Designing a minibinder for a bacterial GntR family transcriptional regulator

This site on a bacterial GntR family transcriptional regulator mixes hydrophobic side chains, many on strands, with charged and polar neighbours. A binder must cover the oily surfaces without stripping water from charges it cannot pair.

Target sequence: MLIIGSYNELVVEREVDFGFYLNPKEDEVLLPAKYAPGGLAPGDTIRVFVYTDSEDRPVATTLTPLAVVGDFAGLTVKDVQEFGAFLDWGLEKDLLLPKSEMPKPVKPGDKVVVRACLDAATNRVYATANLSRFIDHNLEGLAPGDPVDLLVYHTSDLGIQALINNRYTGMLFHNETFEHLAVGDKTIGYIHHIKEDGKIDLLLKQPGYGSVTESSAKILEALEQENGFIPINDKSTPDAIKKRFAMSKKEFKRTIGGLYKNRTINITDTGISLVGPEDKPLDPPPEPSPWELATKKRS

Starting binder, 71 residues: MPLSIQDQTLIREIRIIIRKIEAHERGESGSEEEYRRELAEAIRSLLIFAGLLPDPNDPGVIAYTEAEREQ

Modelled complex:
Amino acid sequence: MLIIGSYNELVVEREVDFGFYLNPKEDEVLLPAKYAPGGLAPGDTIRVFVYTDSEDRPVATTLTPLAVVGDFAGLTVKDVQEFGAFLDWGLEKDLLLPKSEMPKPVKPGDKVVVRACLDAATNRVYATANLSRFIDHNLEGLAPGDPVDLLVYHTSDLGIQALINNRYTGMLFHNETFEHLAVGDKTIGYIHHIKEDGKIDLLLKQPGYGSVTESSAKILEALEQENGFIPINDKSTPDAIKKRFAMSKKEFKRTIGGLYKNRTINITDTGISLVGPEDKPLDPPPEPSPWELATKKRS
Amino acid sequence: MPLSIQDQTLIREIRIIIRKIEAHERGESGSEEEYRRELAEAIRSLLIFAGLLPDPNDPGVIAYTEAEREQ
């Protein structure tokens, strides 16, 4: 079955001077010669994107569109007419954003986040900037702490609004971000909080990673100042840990666990110590951790 | 049957053309030459968008035209 506005795996039927006819058992598709790889022959299978030409005939291309049907994507406005805007699709044909699908005016050079759609009546691919109707409100697949793919679609004084995993929306507040993000930018984020009304708060960093890095530096610096040993360990009271290191017991335990896994410290019943060149062997470590966050090391 | 997005866009294009003609009839357009050129280009663009006139710059149209000549 031919899928307009998407990738298809199609069989080459025959070669002609100007290209190849594909899909011999169903609706025939023309792959223009300029898009054909060298050595393509009848009987070969080729992966192509299929769309319609200006006369509504199916055309295949090996070019990579910037969006397929069902994608949200940030696209650049190339031209604006009274009836709509033409967006850079990454193909020689631009993608139409009809005026009726454009909640606010756009100008050439603007980056606009749209959804690529198929008009079932005509088999023409078009874009819409009315994103809300494509948002999935069933959030059962999401949980706090989950890593997610973000596409920024709006920025304001309050924060940054982003699409999540091509399905949901959420907000990055400015006091929760360390990066400048613009409309159309893609990045990895994390689910922070799913509110009772279904609103999703986002973070750019997994909670706790930055403080572990700072906490590692605190502990290592303190150990060096104390000749490589401090009589505090994972079983010390929260008050002792807070007094010595200005951190919670939970954070302390997590931090020394990482330093131990990296073989930077020993943890004993009497306290914590730096591992030196002649220190006695540690217990076998678990898999390496990203303790390295106190430096630029990685797990 | 509800109108397709393409049909809604065509109707909008037609309304724009009608408004240009009506403005010209009221004397609100530029020179006669500019009016005729702009109107002809708008009608051509409408017909190409409707699939009723081939777009000579569309690679699919070019390829299909040449492929059909070989047959």

All structures and outcomes here come from computer modelling, and none has been tested in the laboratory. Mutations are always in the binder, and each mutant is compared with the baseline, the best design so far.

1. Binder Y64, in helix 3, rests against target L30, R57, P58 and V59 and hydrogen-bonds to the P58 backbone. What does Y64V do? Prediction: The mutation is damaging, and the baseline stays. No reliable binding arrangement emerges. Valine probably lacks the reach to replace the ring, and it has no hydroxyl.

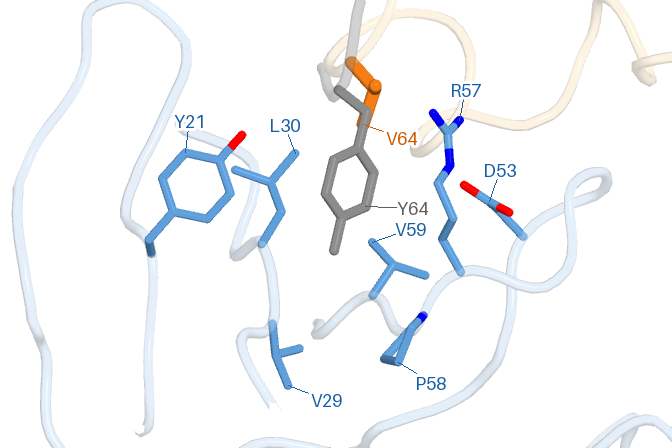
Y64V near target L30, R57, P58 and V59, with the old side chain gray, the new one orange and target residues blue. The close-ups each come from a single predicted structure, whose polar contacts are dashed; the text goes by what most predictions agree on, which may be fewer bonds.

2. Binder I16 (helix 1) touches target E82, L52 (helix 2) has no stable partner, and E70 (helix 3) lies against the similarly charged target D17. How do I16K, L52Y and E70R fare? Prediction: Together they are damaging and are not kept. The binder cannot be placed with confidence, so contacts cannot identify the cause.

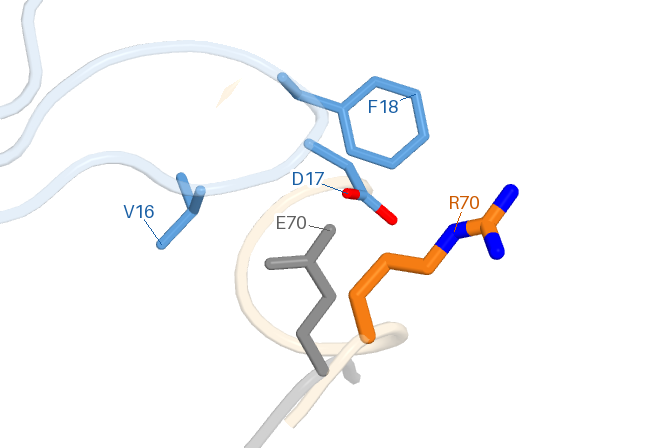
E70R beside target V16, D17 and F18.

3. Binder L52 lacks a lasting contact, while loop residue P54 grazes target E55. What follows from L52Y with P54Y? Prediction: This pair is highly advantageous and becomes the baseline. Y52 lies against target F86, K93 and L96 and hydrogen-bonds to the D94 backbone, whereas Y54 only brushes target S54. Binder I48 and F49 gain contact with target F83, although helix 1 loses some contacts. Y52's combination of ring and hydroxyl is a plausible explanation, but neither mutation is tested alone.

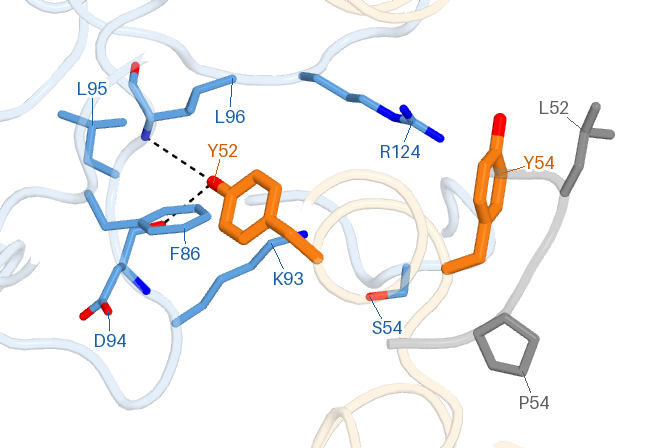
L52Y and P54Y with target S54, F86, K93, D94 and L96.

4. In helix 1, binder E13 leans on target F83. What is the effect of E13T? Prediction: It is damaging, so E13 remains. The binder sits differently, with T13 hydrogen-bonded to target R124. A short, branched side chain may support the earlier arrangement less well.

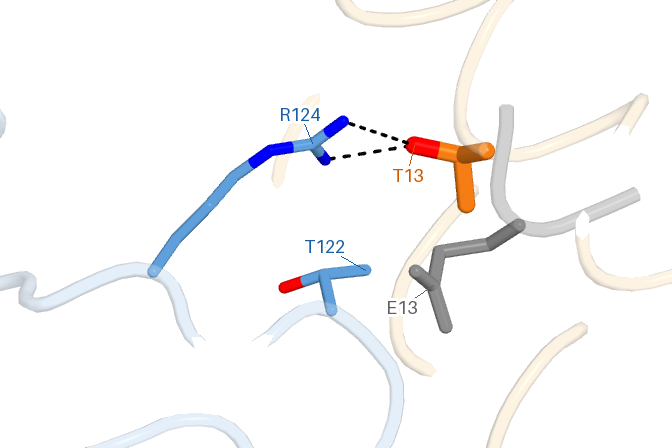
E13T with target T122 and R124.

5. Binder Q6, also in helix 1, now touches target R124. How does Q6F compare? Prediction: The mutation is advantageous and joins the baseline. F6 nestles among target L96, D119, R124 and Y126, and binder L53 gains a backbone hydrogen bond to R124. The ring likely covers this partly hydrophobic patch better than a polar amide does.

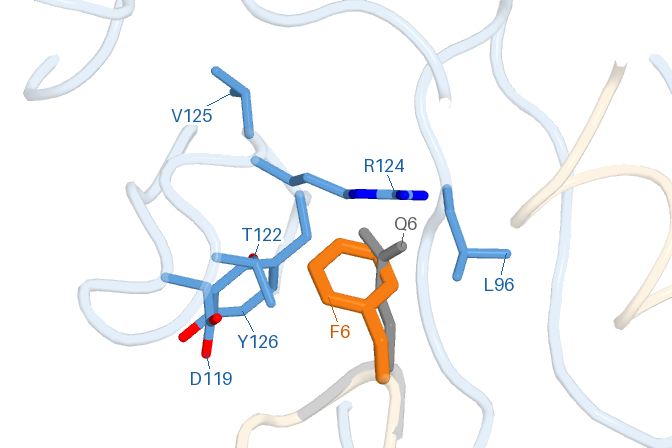
Q6F among target L96, D119, R124 and Y126.

6. Binder E13 touches target F83, and G60 (helix 3) skims target D53, R57 and V59. Binder E70 contacts target V16 and D17, hydrogen-bonding to the latter's backbone. What happens with E13K, G60L and E70W? Prediction: The combination is severely damaging and is dropped. K13 forms a salt bridge with target E82, L60 meets target Y51, D53 and V59, and W70 hydrogen-bonds to D17. Binder D58 loses its salt bridge to target K93, which may contribute, but the contacts do not clearly explain so large a setback.

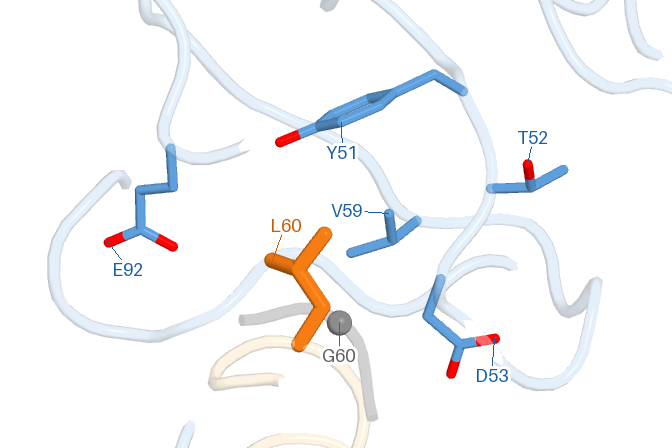
G60L near target Y51, D53 and V59.

7. Binder F6 occupies the patch around target L96 and Y126, E13 touches target F83, and the L53 backbone (helix 2) hydrogen-bonds to target R124. What do F6H, E13W and L53V do? Prediction: They are strongly damaging, and the baseline stands. No dependable complex is modelled. Histidine's polarity, tryptophan's bulk or valine's weak helix preference could each be responsible.

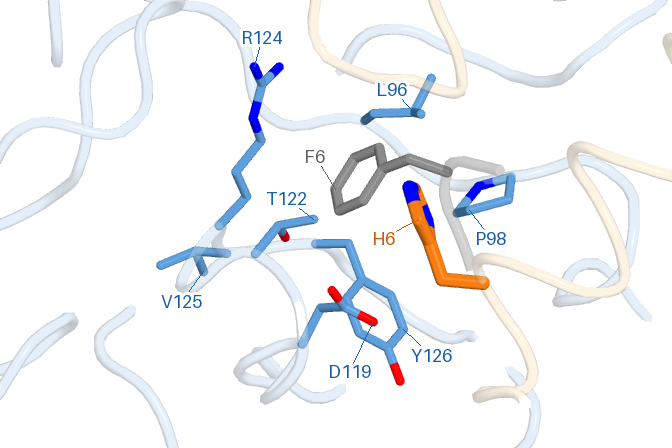
F6H overlaid on the earlier complex, near target L96, D119, R124 and Y126.

8. Binder A50 (helix 2) has no regular partner, E66 (helix 3) touches target F18, and E70 lies against target V16 and D17. How do A50I, E66A and E70R fare? Prediction: This mutant is advantageous, and all three mutations carry forward. I50 still lacks a partner, A66 retains F18, and R70 forms a salt bridge with D17. Replacing repulsion with attraction is a likely reason, though the mutations are not separated.

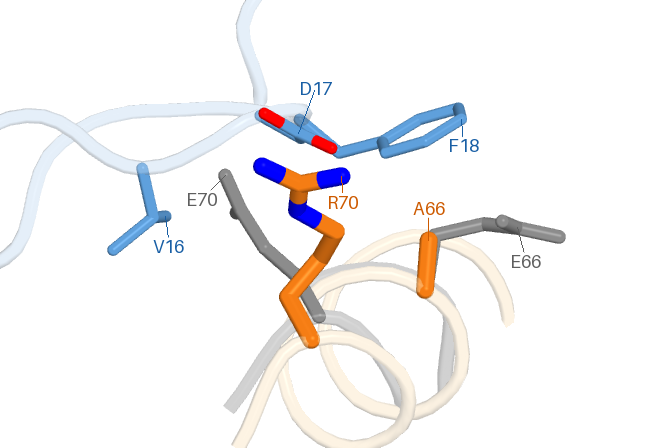
E70R and E66A beside target V16, D17 and F18.

9. Binder loop residue D55 brushes target S54, and P59 (helix 3) sits against target Y35 and E92. What comes of D55L with P59D? Prediction: The pair is damaging and is set aside. L55 remains marginal, D59 has no stable contact, and the binder shifts, losing backbone hydrogen bonds to target D119 and R124. Proline's rigid ring may help position helix 3.

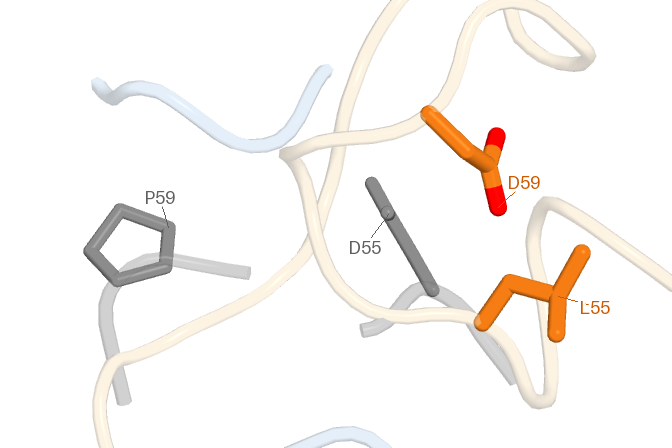
P59D and D55L, with no target residue near enough to draw.

10. Binder E13 touches target E82 and F83, while Y52 engages target F86, K93, L96 and the D94 backbone. What about E13M with Y52L? Prediction: This is heavily damaging, leaving the baseline unchanged. M13 keeps F83, but L52 holds none of tyrosine's contacts, and binder F6 and F49 each lose some packing. The missing ring and hydroxyl probably matter, although E13M may share the blame.

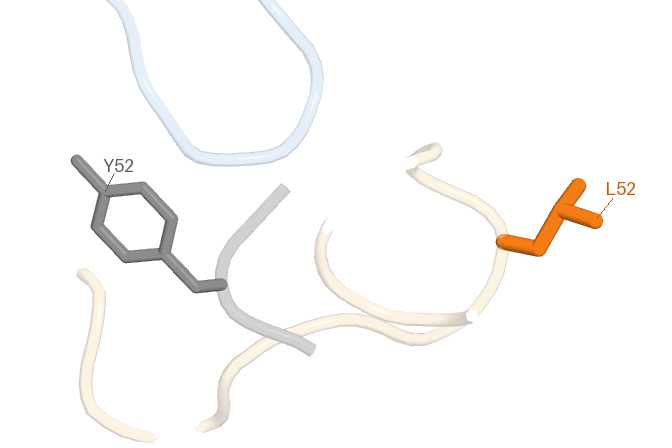
Y52L, with no target residue close enough to show.

11. Binder P59 rests on target Y35 and E92. What does P59K alone do? Prediction: Lysine is damaging here, so proline stays. K59 makes no lasting contact, even with acidic E92, and the binder shifts. Since either charge at this position accompanies similar losses, proline's shape seems more important than charge pairing.

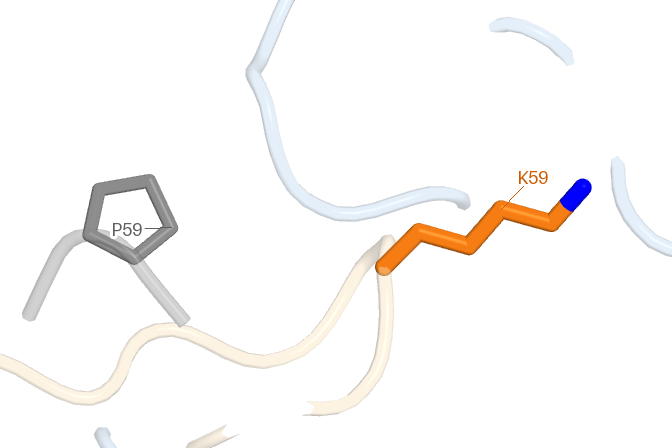
P59K, with no target residue within drawing range.

12. Binder F49 (helix 2) lies against target F83 and L96, and A66 touches target F18. How do F49M and A66E compare? Prediction: They are tolerated, with little change, and are not adopted. M49 and E66 keep the same partners. Methionine apparently supplies enough hydrophobic surface, and alanine at position 66 looks dispensable.

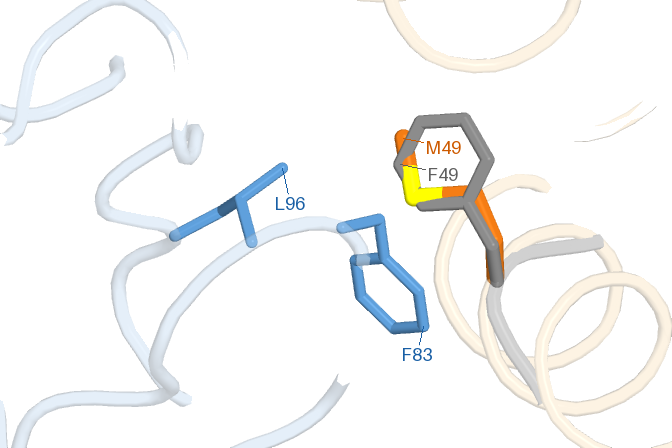
F49M beside target F83 and L96.

13. The binder's terminal residue, Q71, has no consistent target contact. What does Q71V do? Prediction: The effect is neutral, and the baseline is retained. V71 also finds no partner, which probably explains the indifference.

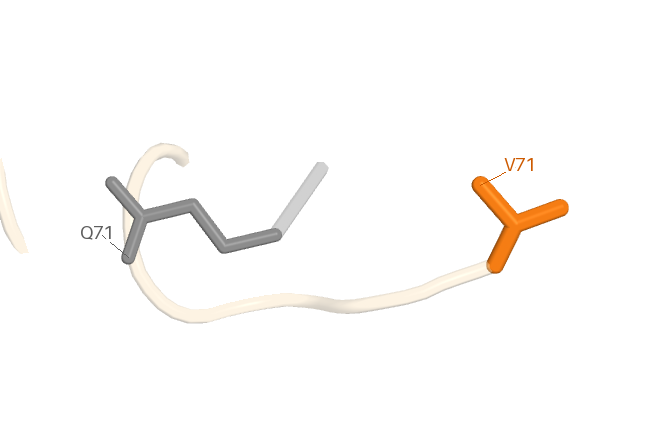
Q71V, with no target residue near enough to appear.

14. Binder I17 (helix 1) has no stable target partner, while F49 touches target F83 and L96. What results from I17V with F49Y? Prediction: The pair is tolerated but brings no clear gain and is not kept. V17 remains unengaged, and Y49 keeps only F83. Binder Y52 loses its hydrogen bond while R12 gains a salt bridge to target E82, so gains and losses may cancel.

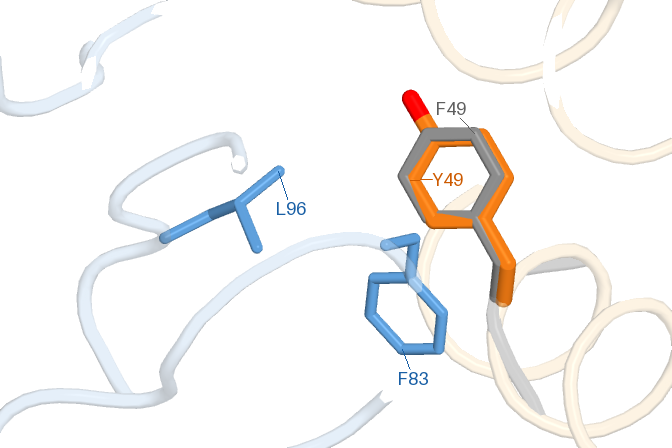
F49Y beside target F83 and L96.

15. Binder loop residue D58 touches target D53, hydrogen-bonds to S54 and pairs with K93. In helix 3, binder A63 touches target L30 and P32, and R70 pairs with target D17. How do D58Y, A63S and R70I fare? Prediction: The set is damaging and is discarded. The binder shifts, and none of the new residues holds a contact. Losing both salt bridges is a plausible cause, as is placing serine beside a hydrophobic patch.

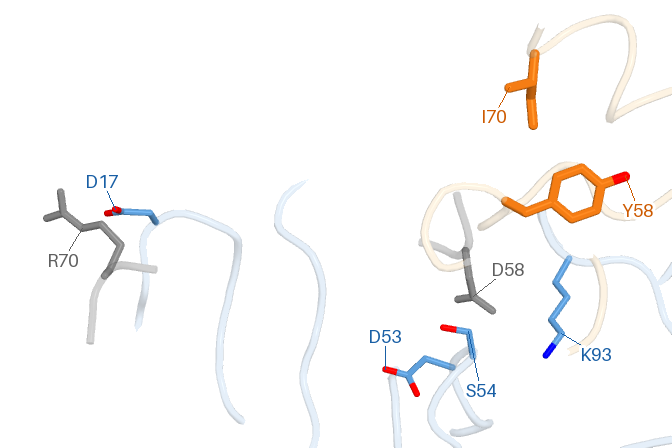
D58Y and R70I with target D17, D53, S54 and K93.

The best design carries Q6F, A50I, L52Y, P54Y, E66A and E70R. Together these are predicted to be highly advantageous over the start, and the interface is modelled with confidence.

Final sequence: MPLSIFDQTLIREIRIIIRKIEAHERGESGSEEEYRRELAEAIRSLLIFIGYLYDPNDPGVIAYTAAERRQ

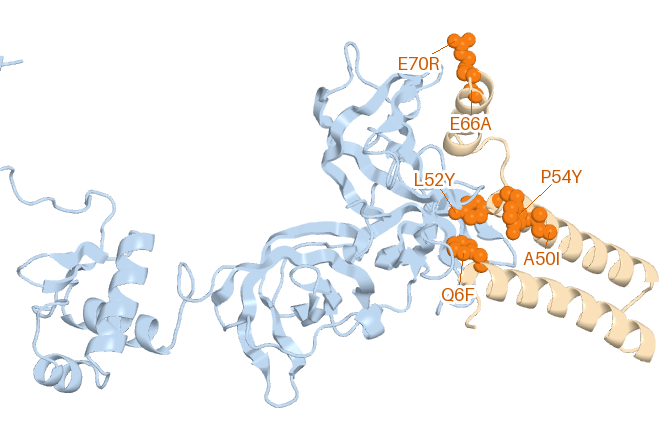
The final complex, with the target pale blue, the binder pale orange and side chains that differ from the start as orange spheres.

The predictions favor aromatic side chains around target L96: phenylalanine at binder position 6, the only gain shown in isolation, and tyrosine at 52, which also reaches the target D94 backbone. Binder I48 and F49 cover target F83, with methionine or tyrosine apparently acceptable at 49. Further along, the models favor proline at 59, tyrosine at 64 against target L30 and P58, and complementary charges: binder D58, E68 and R70 opposite target K93, R57 and D17, respectively.

Binder positions 66 and 71 appear permissive. The predictions argue against shrinking Y64 to valine, putting a charge at 59 or replacing E13, although only threonine is tested alone there. Mutants that remove F6, Y52 or D58 alongside other changes also fare poorly, so those residues are best preserved.